# Redesigning a minibinder for uridine kinase

The target is uridine kinase from Actinomycetes.

Target sequence: MVHVDDFYRDMPHERRWALSPEEGLQQYFDWQRLRREALEPLKSGQPAHYRPYSWLPTGGLAPRSIALAARPVIIVEGVYAARPEVKDLIDLAVLVETPRAERFRRLTARGHGNQHWWSRWDAAETLYFTRVRPTDTFDLVVPGH

Starting binder sequence: SNHADITLPNGSELTLEFDYDDDGDPSALTVTDEDGEVALEKASNFKELLEALQDLFEEVLSR

Predicted structure:
């Protein structure tokens, strides 16, 4: 399984926290690296090799690479997994609704967020689901409570 | 109801049903085939449910 969290963009936290919602939508996750290092190899039946984002308080990519074998079915999971920039590599897009506040709380507890940044992070997700991937464009929607 | 119907590339039809915990997070998955038989039933965290679903789809597609 490919985790979009492994492709969090390696950038200084202060720069990340200053991004606008539009910039965050484009830059929070390194979708170019996700595409090049995971999705394209796996779609072609080749192994993927990539350094996951470490999620240490200081950030950065892990020193060791993950090796992921190609399989007939690969799940790609993450909030931006179905973005247009990788849509040609996705056969089925599923939206599973979850509480947004819990995701941001986890980021802040691990040193990857702050309370002033919450509104821009939330606005980037809102732009995604209203303008980039409206919820009615997903092949399946699994509702939350 | 909280179910979704999926047709795999080989034409197999499955029904996915997630159950949720009190926080609204997926905590169980039931998959039923087109004959109404349970193909997968698991209670776990969401990532483990997705891993099980990936394995099931591969099994169904290998026919």

All structures and binding outcomes here are computational predictions, and none comes from an assay.

## The binder helix and the second strand

Trial 1 makes K47V and E51D in the binder's helix. K47 rests against target H3 and forms a salt bridge with target E77, while E51 touches target M1. With these changes, the target is predicted to find the binder a tighter partner. V47 meets target M1 and H3, and D51 stays on M1. The salt bridge appears dispensable, perhaps because a compact nonpolar side chain suits the methionine. This design becomes the reference, the running best on which subsequent trials build.

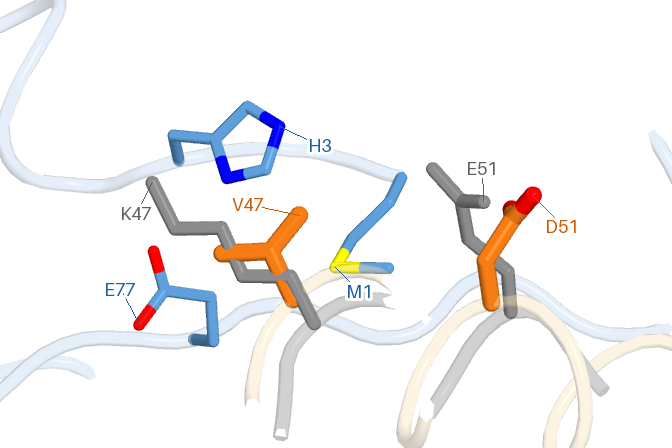
K47V and E51D are shown near target M1, H3 and E77, with old side chains gray, new ones orange and target residues blue. The close-ups each come from a single predicted structure, whose polar contacts are dashed; some don't hold up in repeat predictions, and the text doesn't count them.

Trial 2 combines H3M, D51W and E58Q. Binder H3 grazes target P143, D51 touches target M1, and E58 lies along target R71, P72 and V73, pairing its charge with R71. Evaluated computationally, the set hurts binding. M3 finds no stable contact, W51 remains on M1, and Q58 hydrogen-bonds to R71. Losing the charge pair is a plausible cause, though it is not isolated. The reference stands.

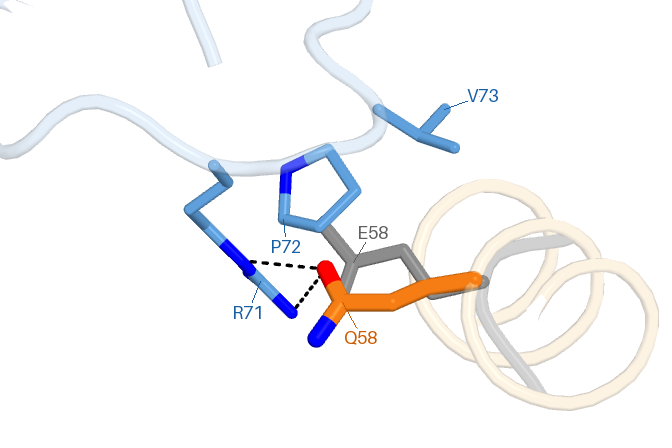
E58Q is shown with target R71, P72 and V73.

Trial 3 makes Y20F, D25E and E58D. Y20, on the second strand, touches target G144 and H145, while loop residue D25 and helix residue E58 form salt bridges with target R106 and R71, respectively. The combination improves predicted binding. Both bridges survive, and F20 settles against target V96, V142, P143 and G144. Without its hydroxyl, the ring may fit this nonpolar patch better, although the resized acids could also contribute. All three changes enter the reference.

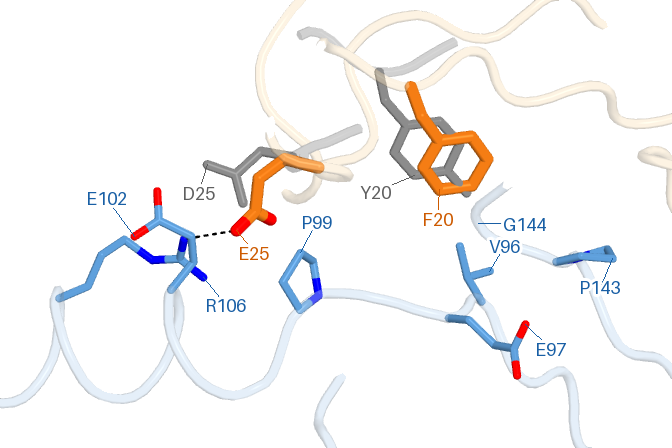
Y20F and D25E appear among target V96, E102, R106, P143 and G144.

Trial 4 pairs D23Y with V47A. Loop residue D23 skims target P99, and V47 now only brushes target M1, H3 and E77. The pair is predicted to be a setback and is dropped. Y23 gains no closer hold on P99, and A47 keeps just a faint contact with M1. Alanine may cover too little surface, but such marginal contacts explain little.

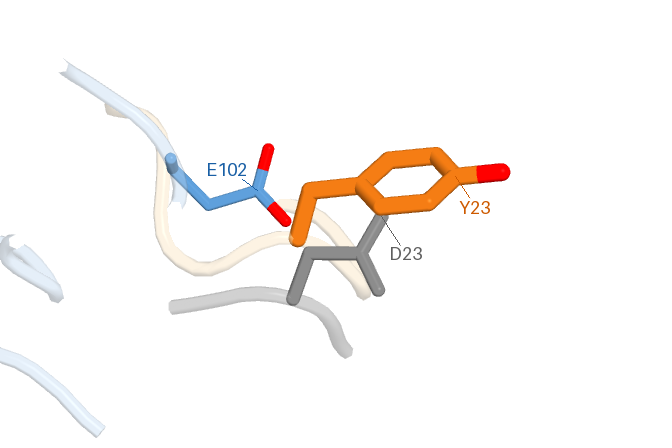
D23Y is shown with target E102.

Trial 5 makes F46M and L50I in the helix, where F46 rests on target V96 and L50 on target M1 and E77. The target is expected to find this variant a much looser partner. M46 still reaches V96, I50 trades E77 for target I75, and binder I6 leaves target L92. Both replacements are hydrophobic, so the cost probably lies in shape, through a lost flat ring or new branching close to the helix backbone. Neither is kept.

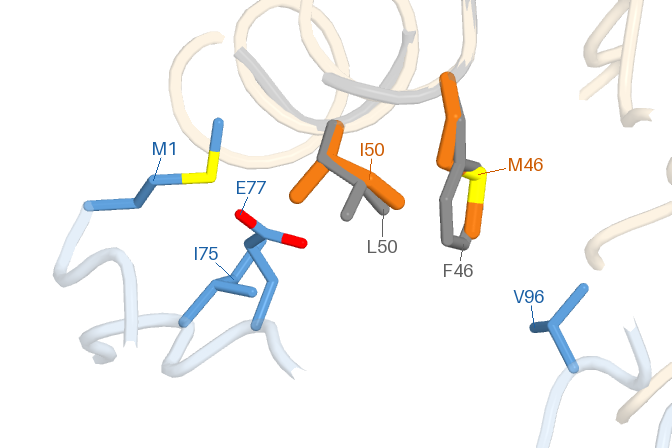
L50I and F46M are shown with target M1, I75, E77 and V96.

## The binder loops and neighboring contacts

Trial 6 combines P9I, F20S and D23W. P9 touches target V73, F20 covers the patch around target V96 and V142, and D23 skims target P99. In the computed evaluation, the set hurts binding greatly and is discarded. I9 has no lasting contact, S20 only grazes target P143 and H145, and W23 remains peripheral. Stripping the ring from the nonpolar patch is a likely cause, though losing proline may also reshape its loop.

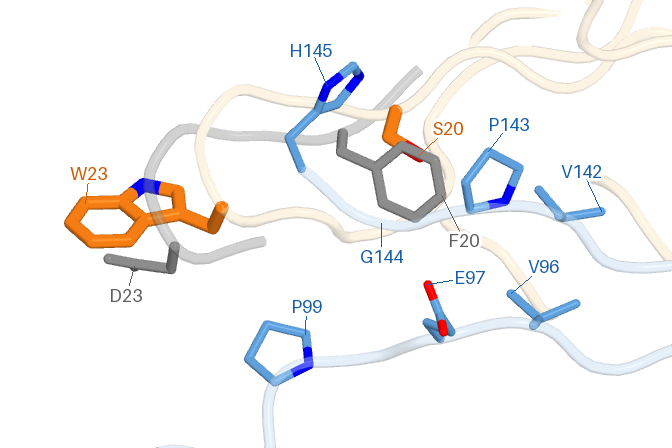
F20S and D23W appear near target V96, P99, V142, P143 and H145.

Trial 7 makes D23M, P26N and L53Y. D23 lies at the edge of target P99, P26 sits on target T98, and helix residue L53 meets target I75. The changes sharply weaken predicted binding, so the reference stays. The variant cannot be placed reliably on the target, leaving no contacts to interpret. A loosened loop or crowding by the tyrosine is only a conjecture.

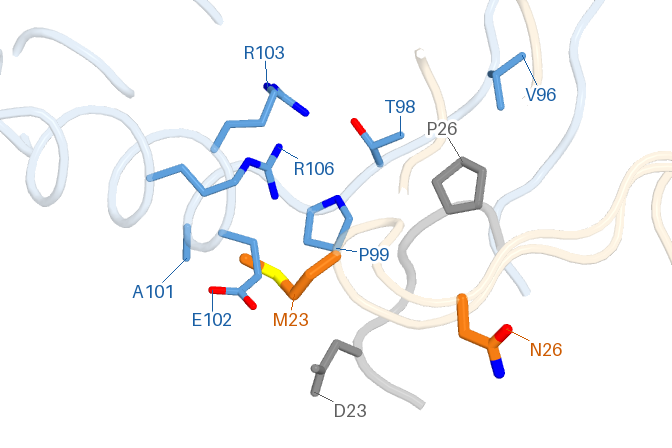
D23M and P26N are overlaid on the reference pose near target T98, P99, E102 and R106.

Trial 8 pairs D23Y, beside target P99, with D51E, where the aspartate touches target M1. The prediction is a wash, and the reference is retained. Y23 still only skims P99, and E51 stays on M1. Since trial 4 shares D23Y, V47A looks the likelier source of that loss, unless D51E compensates here.

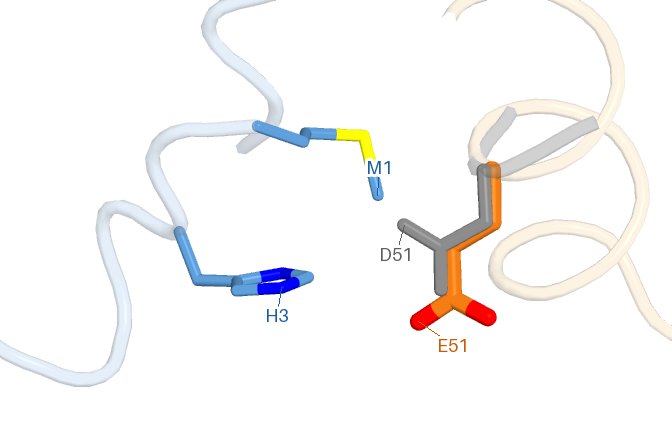
D51E is shown with target M1 and H3.

## The first strand and the helix's C-terminal half

Trial 9 makes S1D, A4S and D58S. Binder S1 has no stable partner, A4 rests on target L140, and D58 forms a salt bridge with target R71. The target is predicted to find this binder a far looser partner. D1 stays unengaged, S4 remains on L140, and S58 shifts to target P72 and the V73 backbone. The lost charge pair and a hydroxyl beside leucine could both be costly. The changes are dropped.

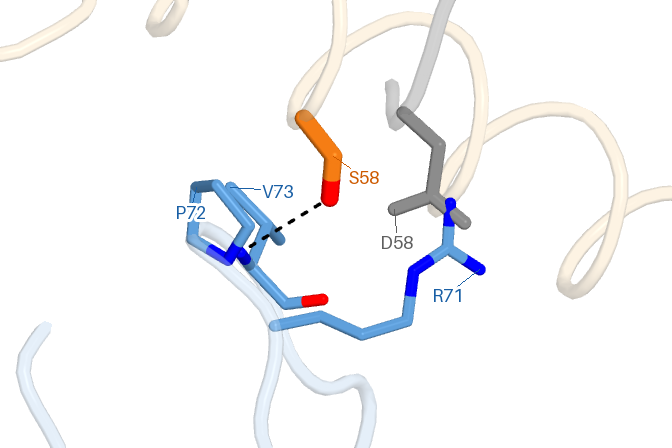
D58S is shown with target R71, P72 and V73.

Trial 10 pairs A4V with F57I. A4, on the first strand, touches target L140, and F57, on the helix, covers target V73 and I75. When modelled, the pair helps binding. V4 spans target L140 and V142, while I57 keeps only V73. Valine suits a strand and extends the nonpolar contact, which may explain the gain, but its share cannot be separated from that of I57. Both join the reference.

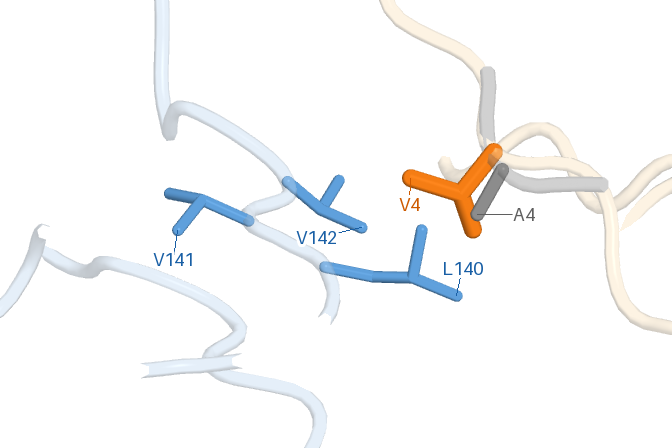
A4V is shown with target L140, V141 and V142.

Trial 11 makes I6Q and I57V. I6 lightly touches target L92 and L140, and I57 sits on target V73. The changes weaken predicted binding and are not kept. Q6 presses against L92 and V57 retains V73, but binder V4 loses target V142. A polar amide probably gains little from lying against leucine, and the smaller valine offers less nonpolar surface.

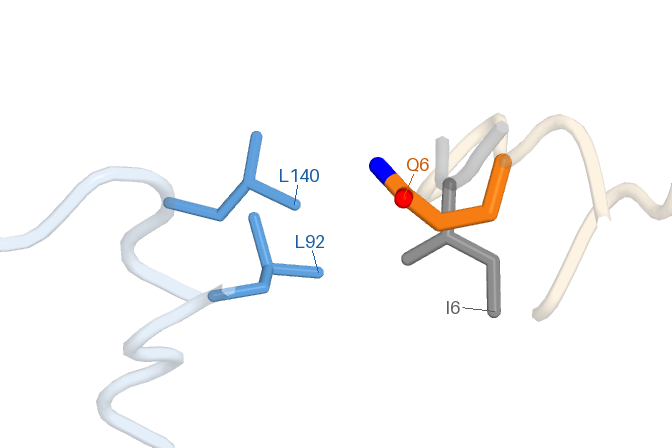
I6Q is shown with target L92 and L140.

Trial 12 changes the first strand with V4A, D5N and I6K. V4 contacts target L140 and V142, D5 grazes L140, and I6 brushes both L140 and target L92. The set is expected to be a major setback. A4 no longer reaches V142, N5 stays marginal, and K6 lies against L92. Less packing and a charge on a hydrophobic surface are plausible reasons. The reference is unchanged.

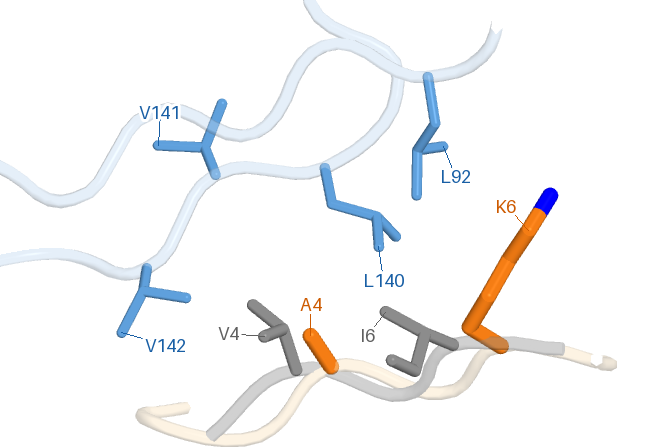
V4A and I6K appear beside target L92, L140, V141 and V142.

Trial 13 makes L50K and Q54Y. L50 touches target M1 and E77, and Q54 hydrogen-bonds to the backbone of target V73 and I75. The modelled target finds this binder a much looser partner, and the pair is discarded. No dependable bound arrangement emerges, so the reason is uncertain. Tyrosine is unlikely to reproduce the amide's hydrogen bonds, and lysine puts a charge where leucine provides nonpolar packing.

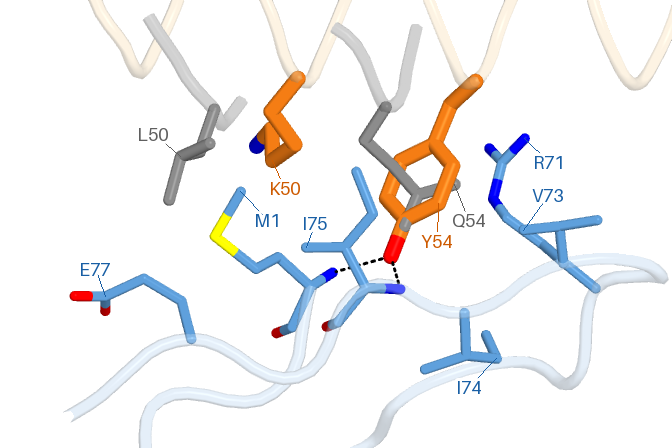
Q54Y and L50K are shown with target M1, V73, I75 and E77.

## The aromatic contacts and the charged rim

Trial 14 pairs F18Y with D23E. F18, on the second strand, rests on target V142, and D23 sits near the similarly charged target E102. In the calculation, the pair hurts binding. Y18 and E23 keep the same neighbors, so the contacts do not explain the loss. A hydroxyl in nonpolar surroundings or stronger repulsion might contribute. The reference stands.

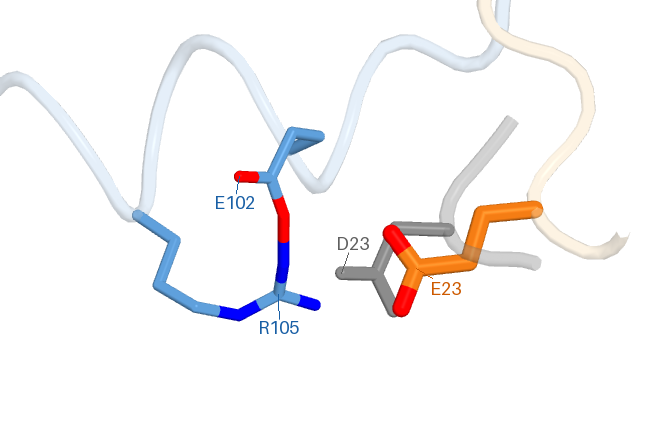
D23E is shown with target E102 and R105.

Trial 15 makes H3P in the binder's N-terminal loop, with E41D and K42V on its fourth strand. None of the old residues holds a stable contact with the target. The set improves predicted binding. The new residues are equally unengaged, although binder F18 now also reaches target V96. The effect may be indirect, with proline restricting the loop or valine steadying the strand. All three are carried into the reference.

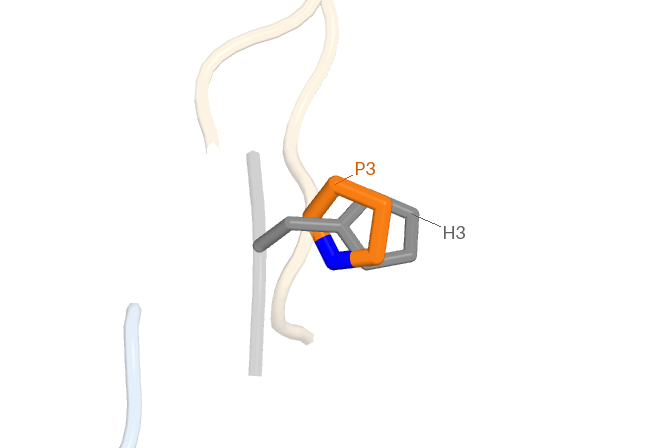
H3P is shown with no target residue near enough to draw.

Trial 16 makes E25D and D58E. E25 lies against target P99 and E102 and pairs with target R106, while D58 pairs with target R71. Restoring these starting residues is predicted to be a large setback. D25 loses R106 and only grazes P99. E58 keeps its bridge and adds target P72 and V73, but binder P9 and L53 lose their packing. Acid length evidently matters in the model, perhaps because aspartate falls short at 25 or glutamate shifts the helix at 58. Neither change is kept.

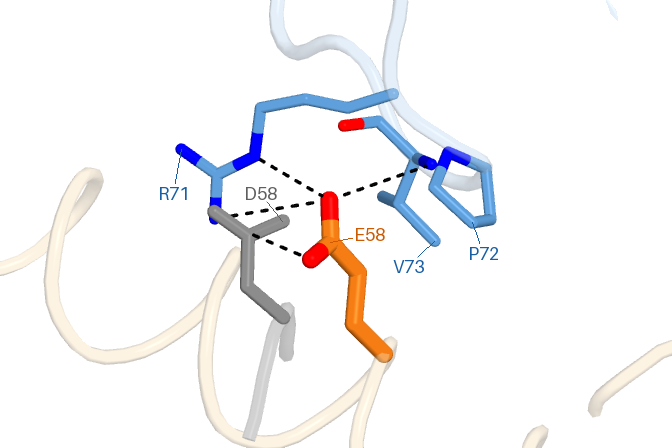
D58E is shown with target R71, P72 and V73.

Trial 17 pairs D51Q with D58G. D51 now only brushes target M1, and D58 holds its salt bridge to target R71. The target is expected to find this design a far looser partner, so the reference stays. Q51 sits more closely on M1, but G58 has no lasting contact. Glycine removes the charge and tends to destabilize helices, making it the likelier cause. This fits trials 2 and 9, which also remove that acid.

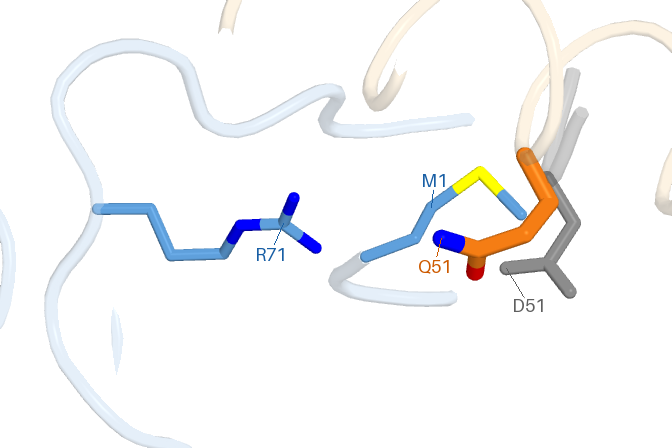
D51Q is shown with target M1 and R71.

Trial 18 combines V4A, F20Y and V47I. V4 touches target V142, F20 covers target V96 and V142 through G144, and V47 skims target M1, H3 and E77. Evaluated in the model, the set hurts binding and is dropped. A4 makes only faint contacts, and I47 leans on E77. Y20 hydrogen-bonds to the target P143 backbone but leaves V96 and V142. The new bond probably does not repay the packing lost at binder positions 4 and 20.

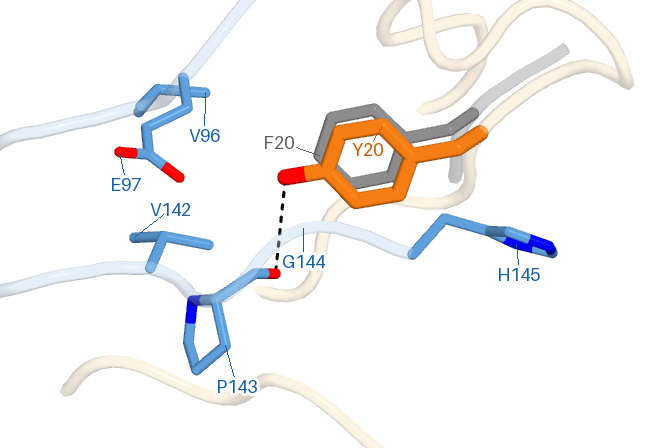
F20Y is shown with target V96, V142, P143 and G144.

## The whole interface

The best design comes from trial 15 and carries H3P, A4V, Y20F, D25E, E41D, K42V, K47V, E51D, F57I and E58D. Its predicted binding is far better than that of the starting binder, and its interface is modelled with confidence.

Final binder sequence: SNPVDITLPNGSELTLEFDFDDDGEPSALTVTDEDGEVALDVASNFVELLDALQDLIDEVLSR

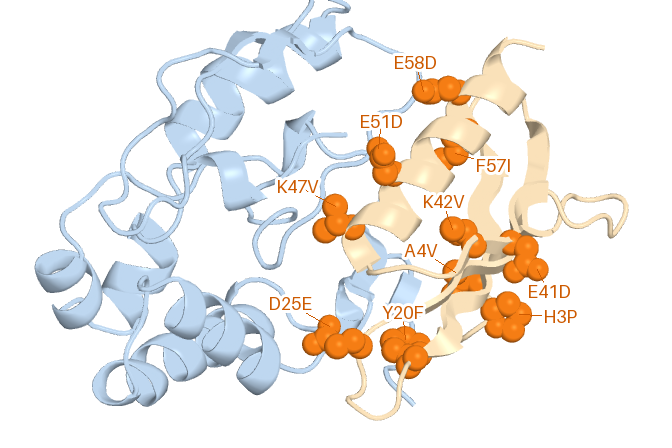
The final complex is shown with the target pale blue, the binder pale orange and the side chains that differ from the start as orange spheres.

The predictions favor nonpolar cover over target L92, V96 and V142, supplied by binder V4, I6, F18, F20 and F46. Along the helix, they favor leucines at 50 and 53 against target M1 and I75, isoleucine at 57 on target V73, and glutamine at 54 to bond with the target backbone. Binder P9 and P26 add loop contacts with target V73 and T98. At the edges, acids suit the target's arginines, with binder E25 reaching R106 and the shorter D58 meeting R71. Valine serves at binder position 47 without a salt bridge, while larger side chains at 23 show no benefit.

Because every trial bundles changes, these single-position preferences remain inferences. Taken together, the predictions argue against neutralizing binder position 58, shrinking 4, adding polar groups at 6, 18 or 20, and assuming that similar side chains are interchangeable at 25, 46, 50 or 58.